# Reshaping a nanobody interface with the Swi3 SWIRM domain

On the SWIRM domain of Swi3, a subunit of the yeast SWI/SNF complex, this nanobody covers a patch of helices and loops where hydrophobic side chains lie among polar groups and exposed backbone. Every structure and outcome here is computed, not measured in a laboratory.

Target sequence: IVIPSYSKWFNLEKIHSIEVQSLPEFFTNRIPSKTPEVYMRYRNFMVNSYRLNPNEYFSVTTARRNVSGDAAALFRLHKFLTKWGLINYQVDSKLLPK

Starting nanobody: QVQLQESGGGLVQAGGSLRLSCTTSGRTSSIVVVSWFRQAPGEEREFVGAIFRFGGYTDYADSVKGRFTISRDNAKNTFYLQMNSLKTEDTAVYYCAAIALEYGRGRKASWYWGQGTQVTVSS

Co-folded model of the target and the binder:
């Protein structure tokens, strides 16, 4: 699996401070259903699912079909992972959504 | 592995101010966020606010925004809740809580609570 050099901090077994700062809603305990454990489950599901077929675009719609949770939170997580090249990095530009 | 102790609670008249402290000990280098909560008798525990140990992010419940300020002194491993313009509705036991990122076999993020400090606001 190819990831950008600027994303070498990423580890499926850990949470990095970049993740805390980018997605604070899972780390303040403001909402009981948004916890670091829930975050890690969502994150690892998306990353692992993408890695099964790294040339195929992994959509937030696919994530929503397979995990229950706040749709807006899943959108923010998908955007974060895409920005850091942790998902969808190897996808052919012809296969990207609009 | 992380211990938290609140202090600074007490009795104060409405309109007054009070500063709470949350002193952390143990593996404090692993703490990433400290949050404050409060619980009045017969009520569910309510989020008050949070501060990241590093960086500038803060968050506040709407009911306290503009009146309460959270700050930190990383050298002293202490977090503060400054409460201004206090109202009788602010009467509660106040708790600090921390999320720590623990790196190692079988460890991820852990949540730790203090024992609480009473704040009573009289009219």
């Amino acid at each position: 699996i190819v990831i950008p050099s600027y994303s070498k901090w990423f580890n499926l077994e850990k949470i990095h401070s970049i993740e805390v700062q980018s997605l604070p809603e899972f780390f303040t305990n403001r909402i009981p259903s948004k916890t670091p454990e829930v975050y890690m489950r969502y994150r690892n599901f998306m990353v692992n699912s993408y890695r099964l077929n790294p040339n195929e675009y992994f959509s937030v719609t696919t994530a929503r079909r397979n995990v229950s949770g706040d749709a807006a939170a899943l959108f923010r997580l998908h955007k974060f992972l895409t920005k850091w090249g942790l998902i969808n990095y190897q996808v052919d530009s012809k296969l990207l959504p609009k | 592995q992380v211990q938290l102790q609140e202090s600074g609670g007490g009795l104060v008249q409405a309109g007054g101010s009070l500063r709470l402290s949350c002193t952390t000990s143990g593996r404090t280098s692993s703490i990433v966020v400290v949050s404050w909560f409060r619980q009045a008798p017969g009520e569910e525990r309510e989020f008050v606010g949070a501060i990241f140990r590093f960086g500038g992010y803060t968050d506040y419940a709407d009911s306290v925004k503009g009146r309460f300020t959270i700050s930190r002194d990383n050298a002293k491993n202490t977090f503060y809740l400054q409460m201004n313009s206090l109202k009788t509705e602010d009467t509660a036991v106040y708790y600090c809580a921390a999320i720590a990122l623990e790196y190692g076999r079988g460890r991820k993020a852990s949540w730790y609570w203090g024992q609480g400090t009473q704040v009573t606001v009289s009219s």

Numbering runs sequentially along each chain, following no antibody scheme. Initially, CDR1 and CDR2 cover target Val20, Gln21, Pro24, Phe27 and Thr28, while the framework meets target Asn29 and Arg30. CDR3 reaches across to target Lys14, Ile15, Pro36 and Met40. Each variant is built on and compared with the reference, the best design so far, beginning with the starting nanobody.

## 1. F52Y and Y103D

With F52Y in CDR2 and Y103D in CDR3, the variant comes out ahead in the prediction. Binder Tyr52 stays against target Val20 and Gln21, leaves Pro24 and adds a hydrogen bond to the Ser17 backbone. Binder Asp103 gives up the tyrosine's hold on target Lys14 and Ile15. The new bond, with added packing from binder Tyr57 and Trp111, may outweigh that loss. Both substitutions enter the reference.

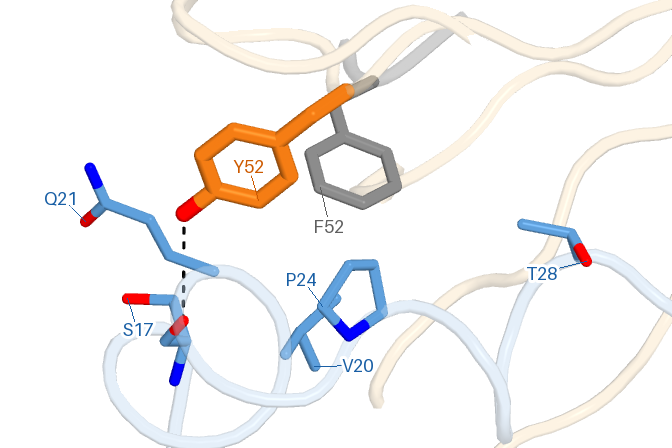
F52Y near target Ser17, Val20 and Gln21, with the old side chain gray, the new one orange and target residues blue. These views use one predicted model apiece and draw its polar contacts as dashes; some don't hold up in repeat predictions, and the text doesn't count them.

## 2. V33A and R107F

Pairing V33A in CDR1 with R107F in CDR3 is predicted to diminish binding. Binder Val33 rests on target Phe27 and Thr28, whereas alanine only grazes Phe27, and binder Tyr57 and Leu101 also lose contacts. Yet binder Phe107 covers target Ile15, Pro36, Glu37 and Met40, where arginine has no lasting partner. The contacts leave the net loss unexplained, and the reference stands.

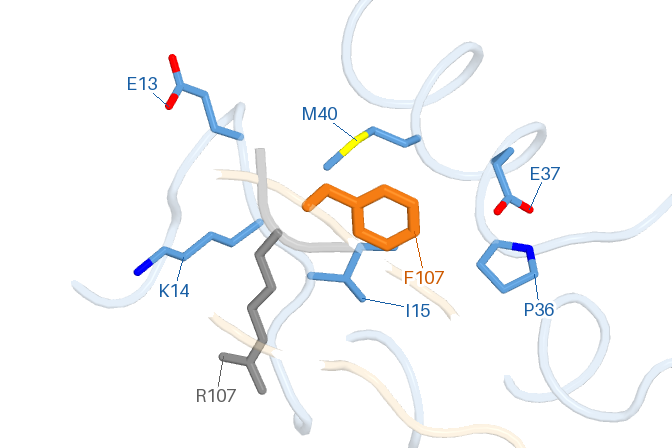
R107F beside target Ile15, Pro36, Glu37 and Met40.

## 3. S35Y and R107G

S35Y in CDR1 and R107G in CDR3 are together predicted to be severely damaging. The nanobody can no longer be placed reliably. In the reference, which is kept, binder Ser35 hydrogen-bonds to the backbone of target Thr28. Tyrosine may be too large for that spot, and glycine may loosen CDR3.

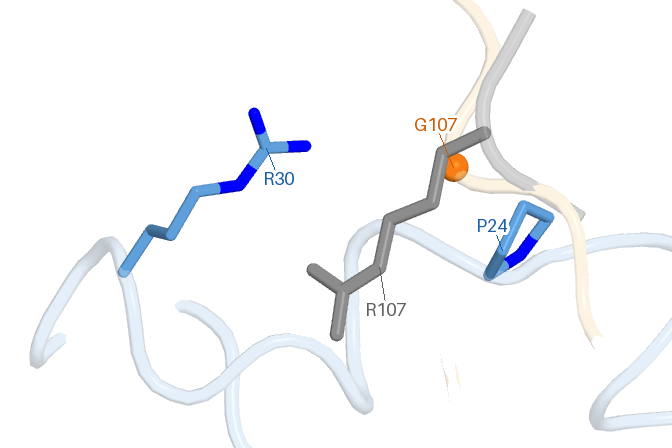
R107G with target Pro24 and Arg30, the old binder laid onto the new pose.

## 4. V33H and Y52F

The variant carrying V33H and Y52F comes out far behind in the prediction and is dropped. Its position on the target is too uncertain to interpret. Phenylalanine at binder position 52 lacks the tyrosine hydroxyl but fits in the starting design. Suspicion therefore leans toward binder His33, a polar ring replacing the compact valine against target Phe27 and Thr28.

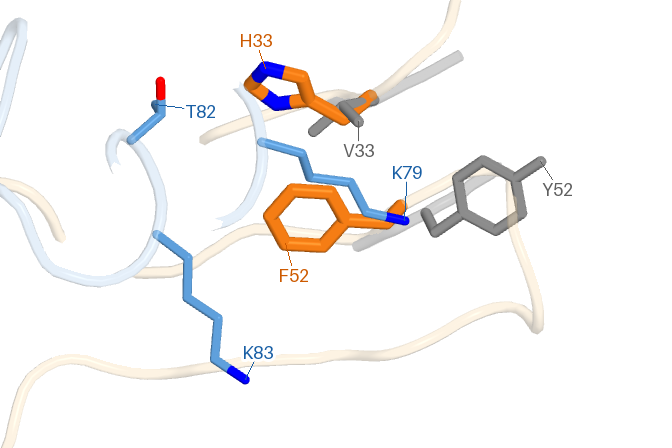
Y52F and V33H with target Lys79, Thr82 and Lys83, the old binder laid onto the new pose.

## 5. Y52L and I99T

Combining Y52L in CDR2 with I99T in CDR3 is predicted to boost binding. Binder Leu52 keeps contact with target Gln21 but lets go of Ser17 and Val20. Binder Thr99 trades isoleucine's packing against target Phe27 and Pro36 for a hydrogen bond to the Phe27 backbone. A small hydroxyl-bearing side chain plausibly suits this exposed backbone. The variant becomes the reference.

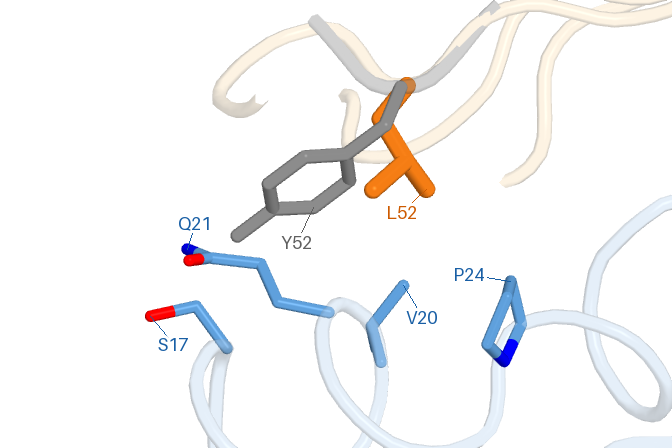
Y52L among target Ser17, Val20, Gln21 and Pro24.

## 6. D103Y, R107F and W111V

The CDR3 substitutions D103Y, R107F and W111V are predicted to be slightly advantageous as a set. Binder Asp103 and Arg107 hardly reach the target. The restored Tyr103 lies against target Lys14 and bonds to the Ile15 backbone, while binder Phe107 spreads over target Ile15, Pro36, Glu37 and Met40, a largely hydrophobic patch suited to a ring. Binder Val111 surrenders tryptophan's packing against target Thr28 and Asn29, perhaps limiting the gain. All three are carried forward.

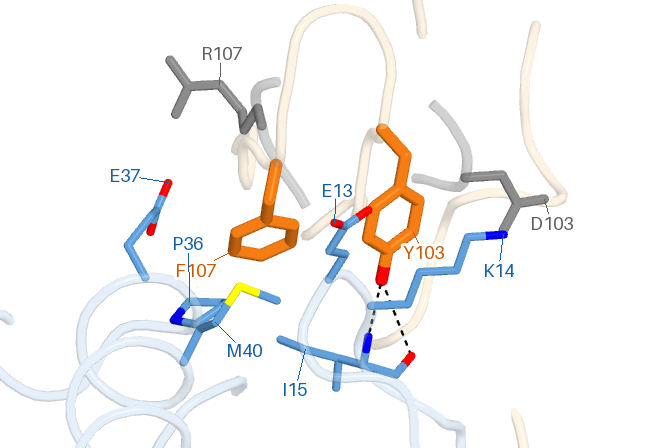
R107F and D103Y with target Lys14, Ile15, Pro36 and Met40.

## 7. V33A and G55S

V33A with G55S in CDR2 is predicted to be tolerated, leaving the reference unchanged. Binder Ala33 again withdraws from target Phe27 and Thr28, and binder Ser35 loses its hydrogen bond. Binder Ser55 settles against target Gln21, which glycine only brushes, and this may help compensate.

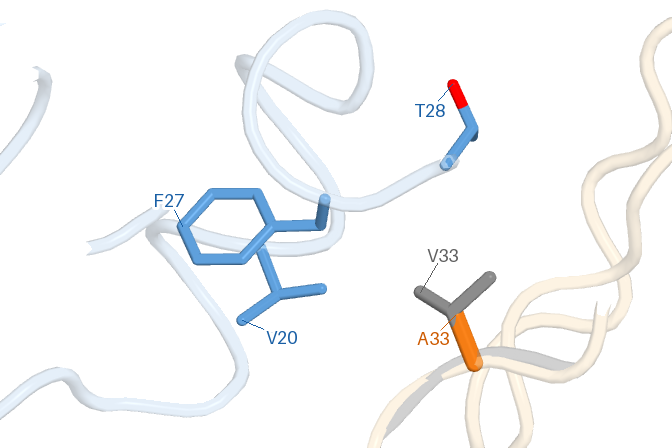
V33A facing target Val20, Phe27 and Thr28.

## 8. L52S and D59F

In CDR2, L52S and D59F come out level in the prediction and are not kept. Binder Ser52 loses leucine's contacts with target Val20 and Gln21. Binder Phe59 exchanges aspartate's salt bridge to target Arg30 for packing against Pro24. New contacts from binder Phe37, Phe47 and Phe54 may make up the difference.

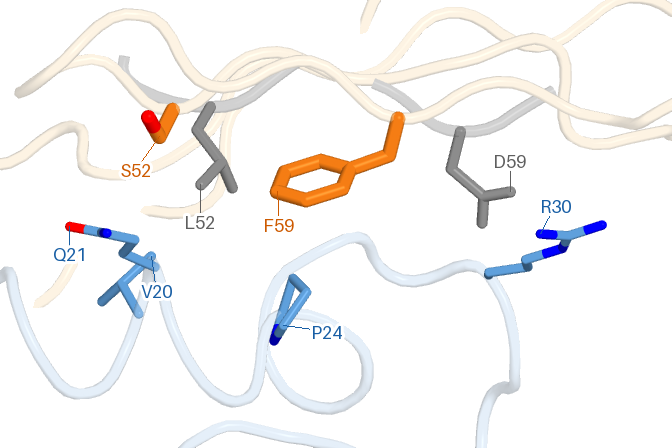
D59F and L52S near target Val20, Gln21, Pro24 and Arg30.

## 9. V32S and A50N

V32S in CDR1 plus A50N in CDR2 is predicted to be damaging, so the reference holds. The new side chains still touch target Val20 and Thr28, respectively, but both are more polar. Binder Val33 and Ser35 lose their hold on target Thr28, and binder Phe37 leaves target Asn29, suggesting a poorer fit along that loop.

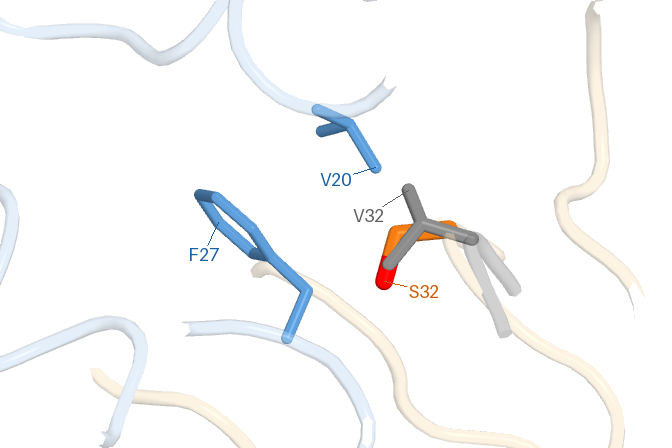
V32S beside target Val20 and Phe27.

## 10. V32I, V33Y and V111H

Together, V32I, V33Y and V111H are predicted to diminish binding sharply, and none is retained. Locally, each gains: binder Ile32 reaches target Phe27, binder Tyr33 adds target Val20 and Pro24, and binder His111 bonds to target Asn29. However, binder Leu52, Asp59 and Tyr60 lose contacts with target Val20 or Arg30. Extra bulk in CDR1 may prop the neighboring surface away.

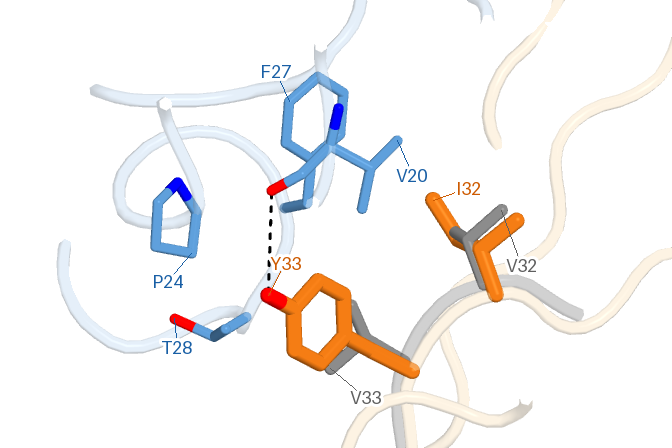
V33Y and V32I with target Val20, Pro24, Phe27 and Thr28.

## 11. A50S, L52Y and D59W

The prediction is about even for A50S, L52Y and D59W, so the reference stays. The nanobody nevertheless sits differently. Binder Ser50 leaves target Thr28, binder Tyr52 moves to target Phe27, Asn29 and Pro36, and binder Trp59 abandons target Arg30 for Ile15, Pro36 and Met40. Similar outcomes can thus conceal different interfaces.

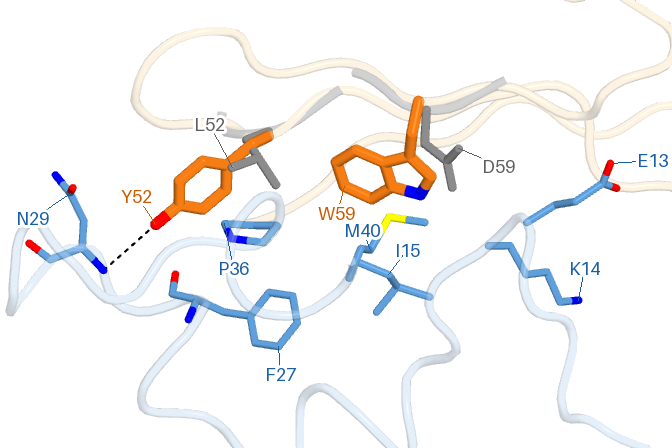
L52Y and D59W with target Ile15, Phe27, Pro36 and Met40, the old binder laid onto the new pose.

## 12. V33I, D59E and V111N

V33I, D59E and V111N are predicted to be tolerated, without displacing the reference. Binder Ile33 keeps valine's partners and adds target Val20, binder Glu59 preserves the salt bridge to target Arg30, and binder Asn111 bonds to target Asn29. Conserved chemistry at binder positions 33 and 59 probably explains why little changes.

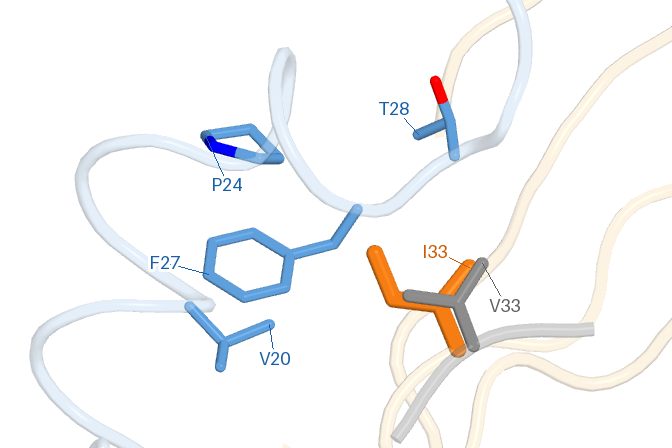
V33I near target Val20, Phe27 and Thr28.

## 13. L52T and F107R

With L52T and F107R, the variant comes out behind in the prediction and is set aside. Binder Thr52 loses target Val20 and Gln21. Binder Arg107 keeps target Met40 but turns from Ile15, Pro36 and Glu37 toward Glu13, and binder Tyr103 loses its grip too. New backbone hydrogen bonds from CDR3 apparently fail to repay the lost packing.

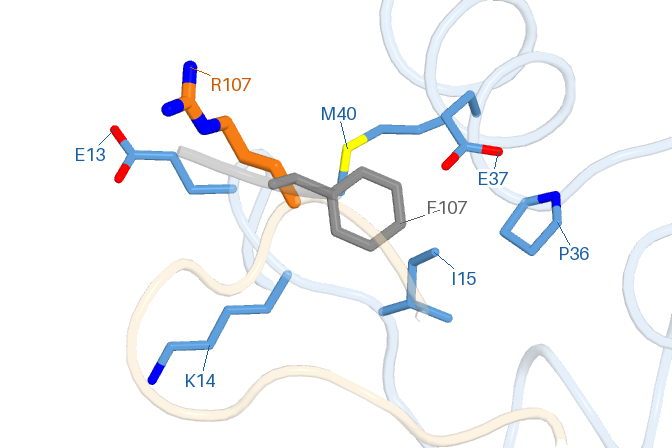
F107R among target Glu13, Ile15, Pro36 and Met40.

## 14. V33A, F54N and A109P

Predicted binding hardly moves with V33A, F54N and A109P, and the reference remains. Binder Ala33 only skims target Phe27, though binder Val32 now reaches it, and binder position 54 stays peripheral. Binder Pro109, lacking an amide hydrogen, loses alanine's backbone bond to target Glu37 but nestles against Pro36 and Glu37, possibly an even exchange.

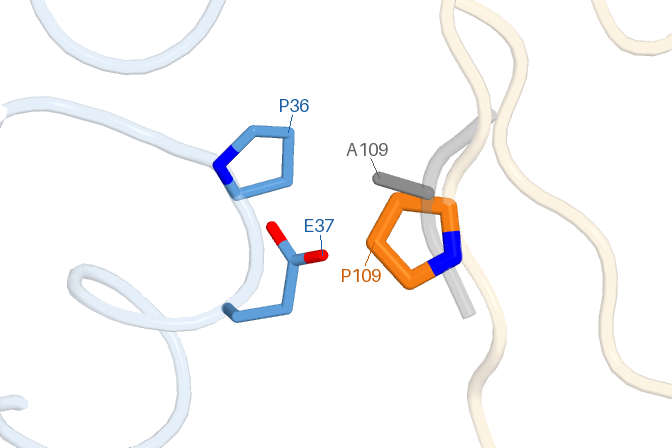
A109P beside target Pro36 and Glu37.

## 15. Y103Q and F107W

Y103Q and F107W are predicted to be tolerated, though neither is adopted. Like tyrosine, binder Gln103 touches target Lys14 and bonds to the Ile15 backbone. Binder Trp107 covers phenylalanine's patch and extends to target Lys14. Each seems able to do its predecessor's job.

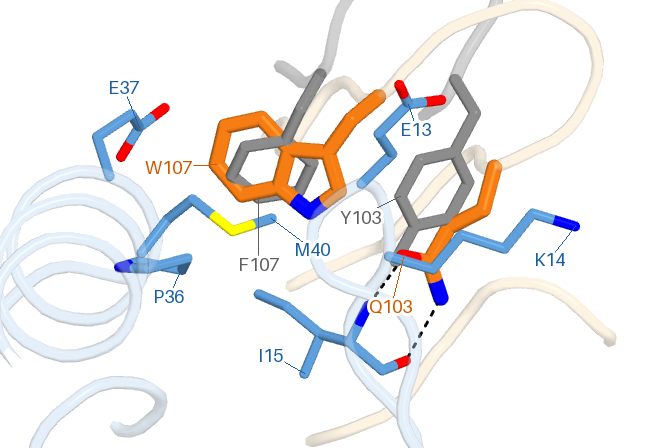
F107W and Y103Q with target Lys14, Ile15, Pro36 and Met40.

## 16. V32L, F107N and V111N

V32L, F107N and V111N put the variant far behind in the prediction, and the reference is kept. Binder Asn107 shifts toward target Glu13 and Lys14, leaving Ile15, Pro36 and Glu37. Binder Leu32 adds target Phe27, and binder Asn111 bonds to target Asn29 as in variant 12. Losing the ring is a likely cost, although crowding in CDR1 may contribute.

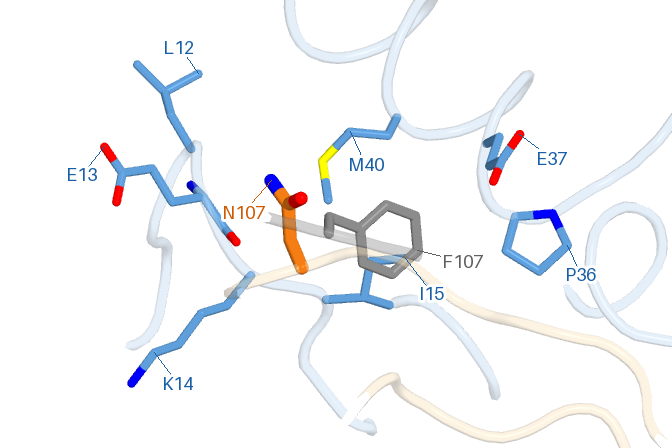
F107N near target Glu13, Lys14, Ile15 and Met40.

## 17. Y103L, F107I and A109M

The combination of Y103L, F107I and A109M is predicted to be highly damaging and is discarded. Binder Leu103 loses the bond to target Ile15, and binder Ile107 falls short of target Pro36 and Glu37. Binder Met109 touches that pair but lacks alanine's backbone bond. Hydrophobicity alone seems unable to replace shape and hydrogen bonding here.

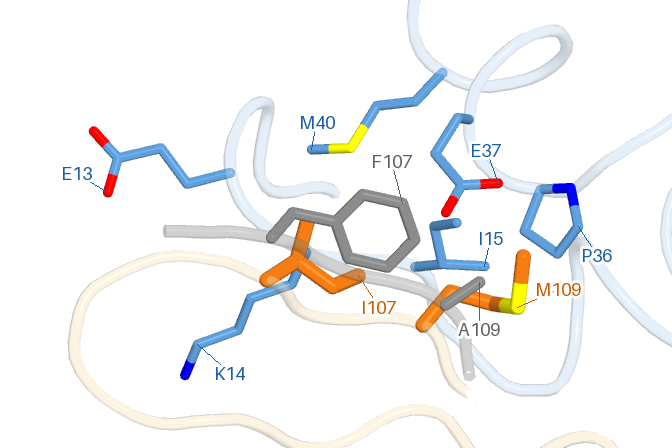
F107I and A109M with target Ile15, Pro36, Glu37 and Met40.

## The resulting design

Variant 6 is the overall best and comes out far ahead of the starting nanobody in the prediction, with a confidently modelled interface. Its net substitutions are F52L, I99T, R107F and W111V.

Final nanobody: QVQLQESGGGLVQAGGSLRLSCTTSGRTSSIVVVSWFRQAPGEEREFVGAILRFGGYTDYADSVKGRFTISRDNAKNTFYLQMNSLKTEDTAVYYCAATALEYGRGFKASVYWGQGTQVTVSS

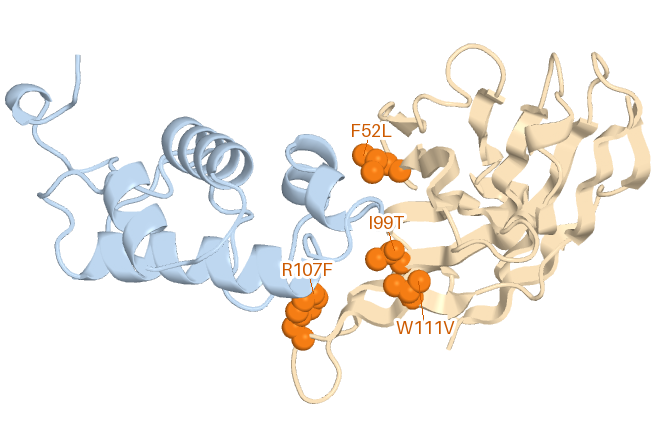
The whole final complex, with the target pale blue, the binder pale orange and side chains that differ from the start as orange spheres.

## What this target wants from a binder

Because every variant combines substitutions, preferences at single positions are inferences. In CDR3, the predictions favor phenylalanine or tryptophan at position 107 over target Ile15, Pro36 and Met40, although variant 2 shows that the ring alone guarantees nothing. They also favor hydrogen bonding from tyrosine or glutamine at binder position 103 to the target Ile15 backbone, and from binder Thr99, which finally bonds to target Asn29. Alanine or proline suits binder position 109.

Against target Val20, Phe27 and Thr28, the predictions favor compact binder residues: Val32, a modest aliphatic side chain at 33, Ser35 and Ala50. Binder Leu52 and an acid at 59 facing target Arg30 serve well but appear replaceable, and binder position 111 need not be large. The predictions disfavor combinations that put rings at binder positions 33 or 35, enlarge 32, make both 32 and 50 polar, or strip the aromatic ring from 107.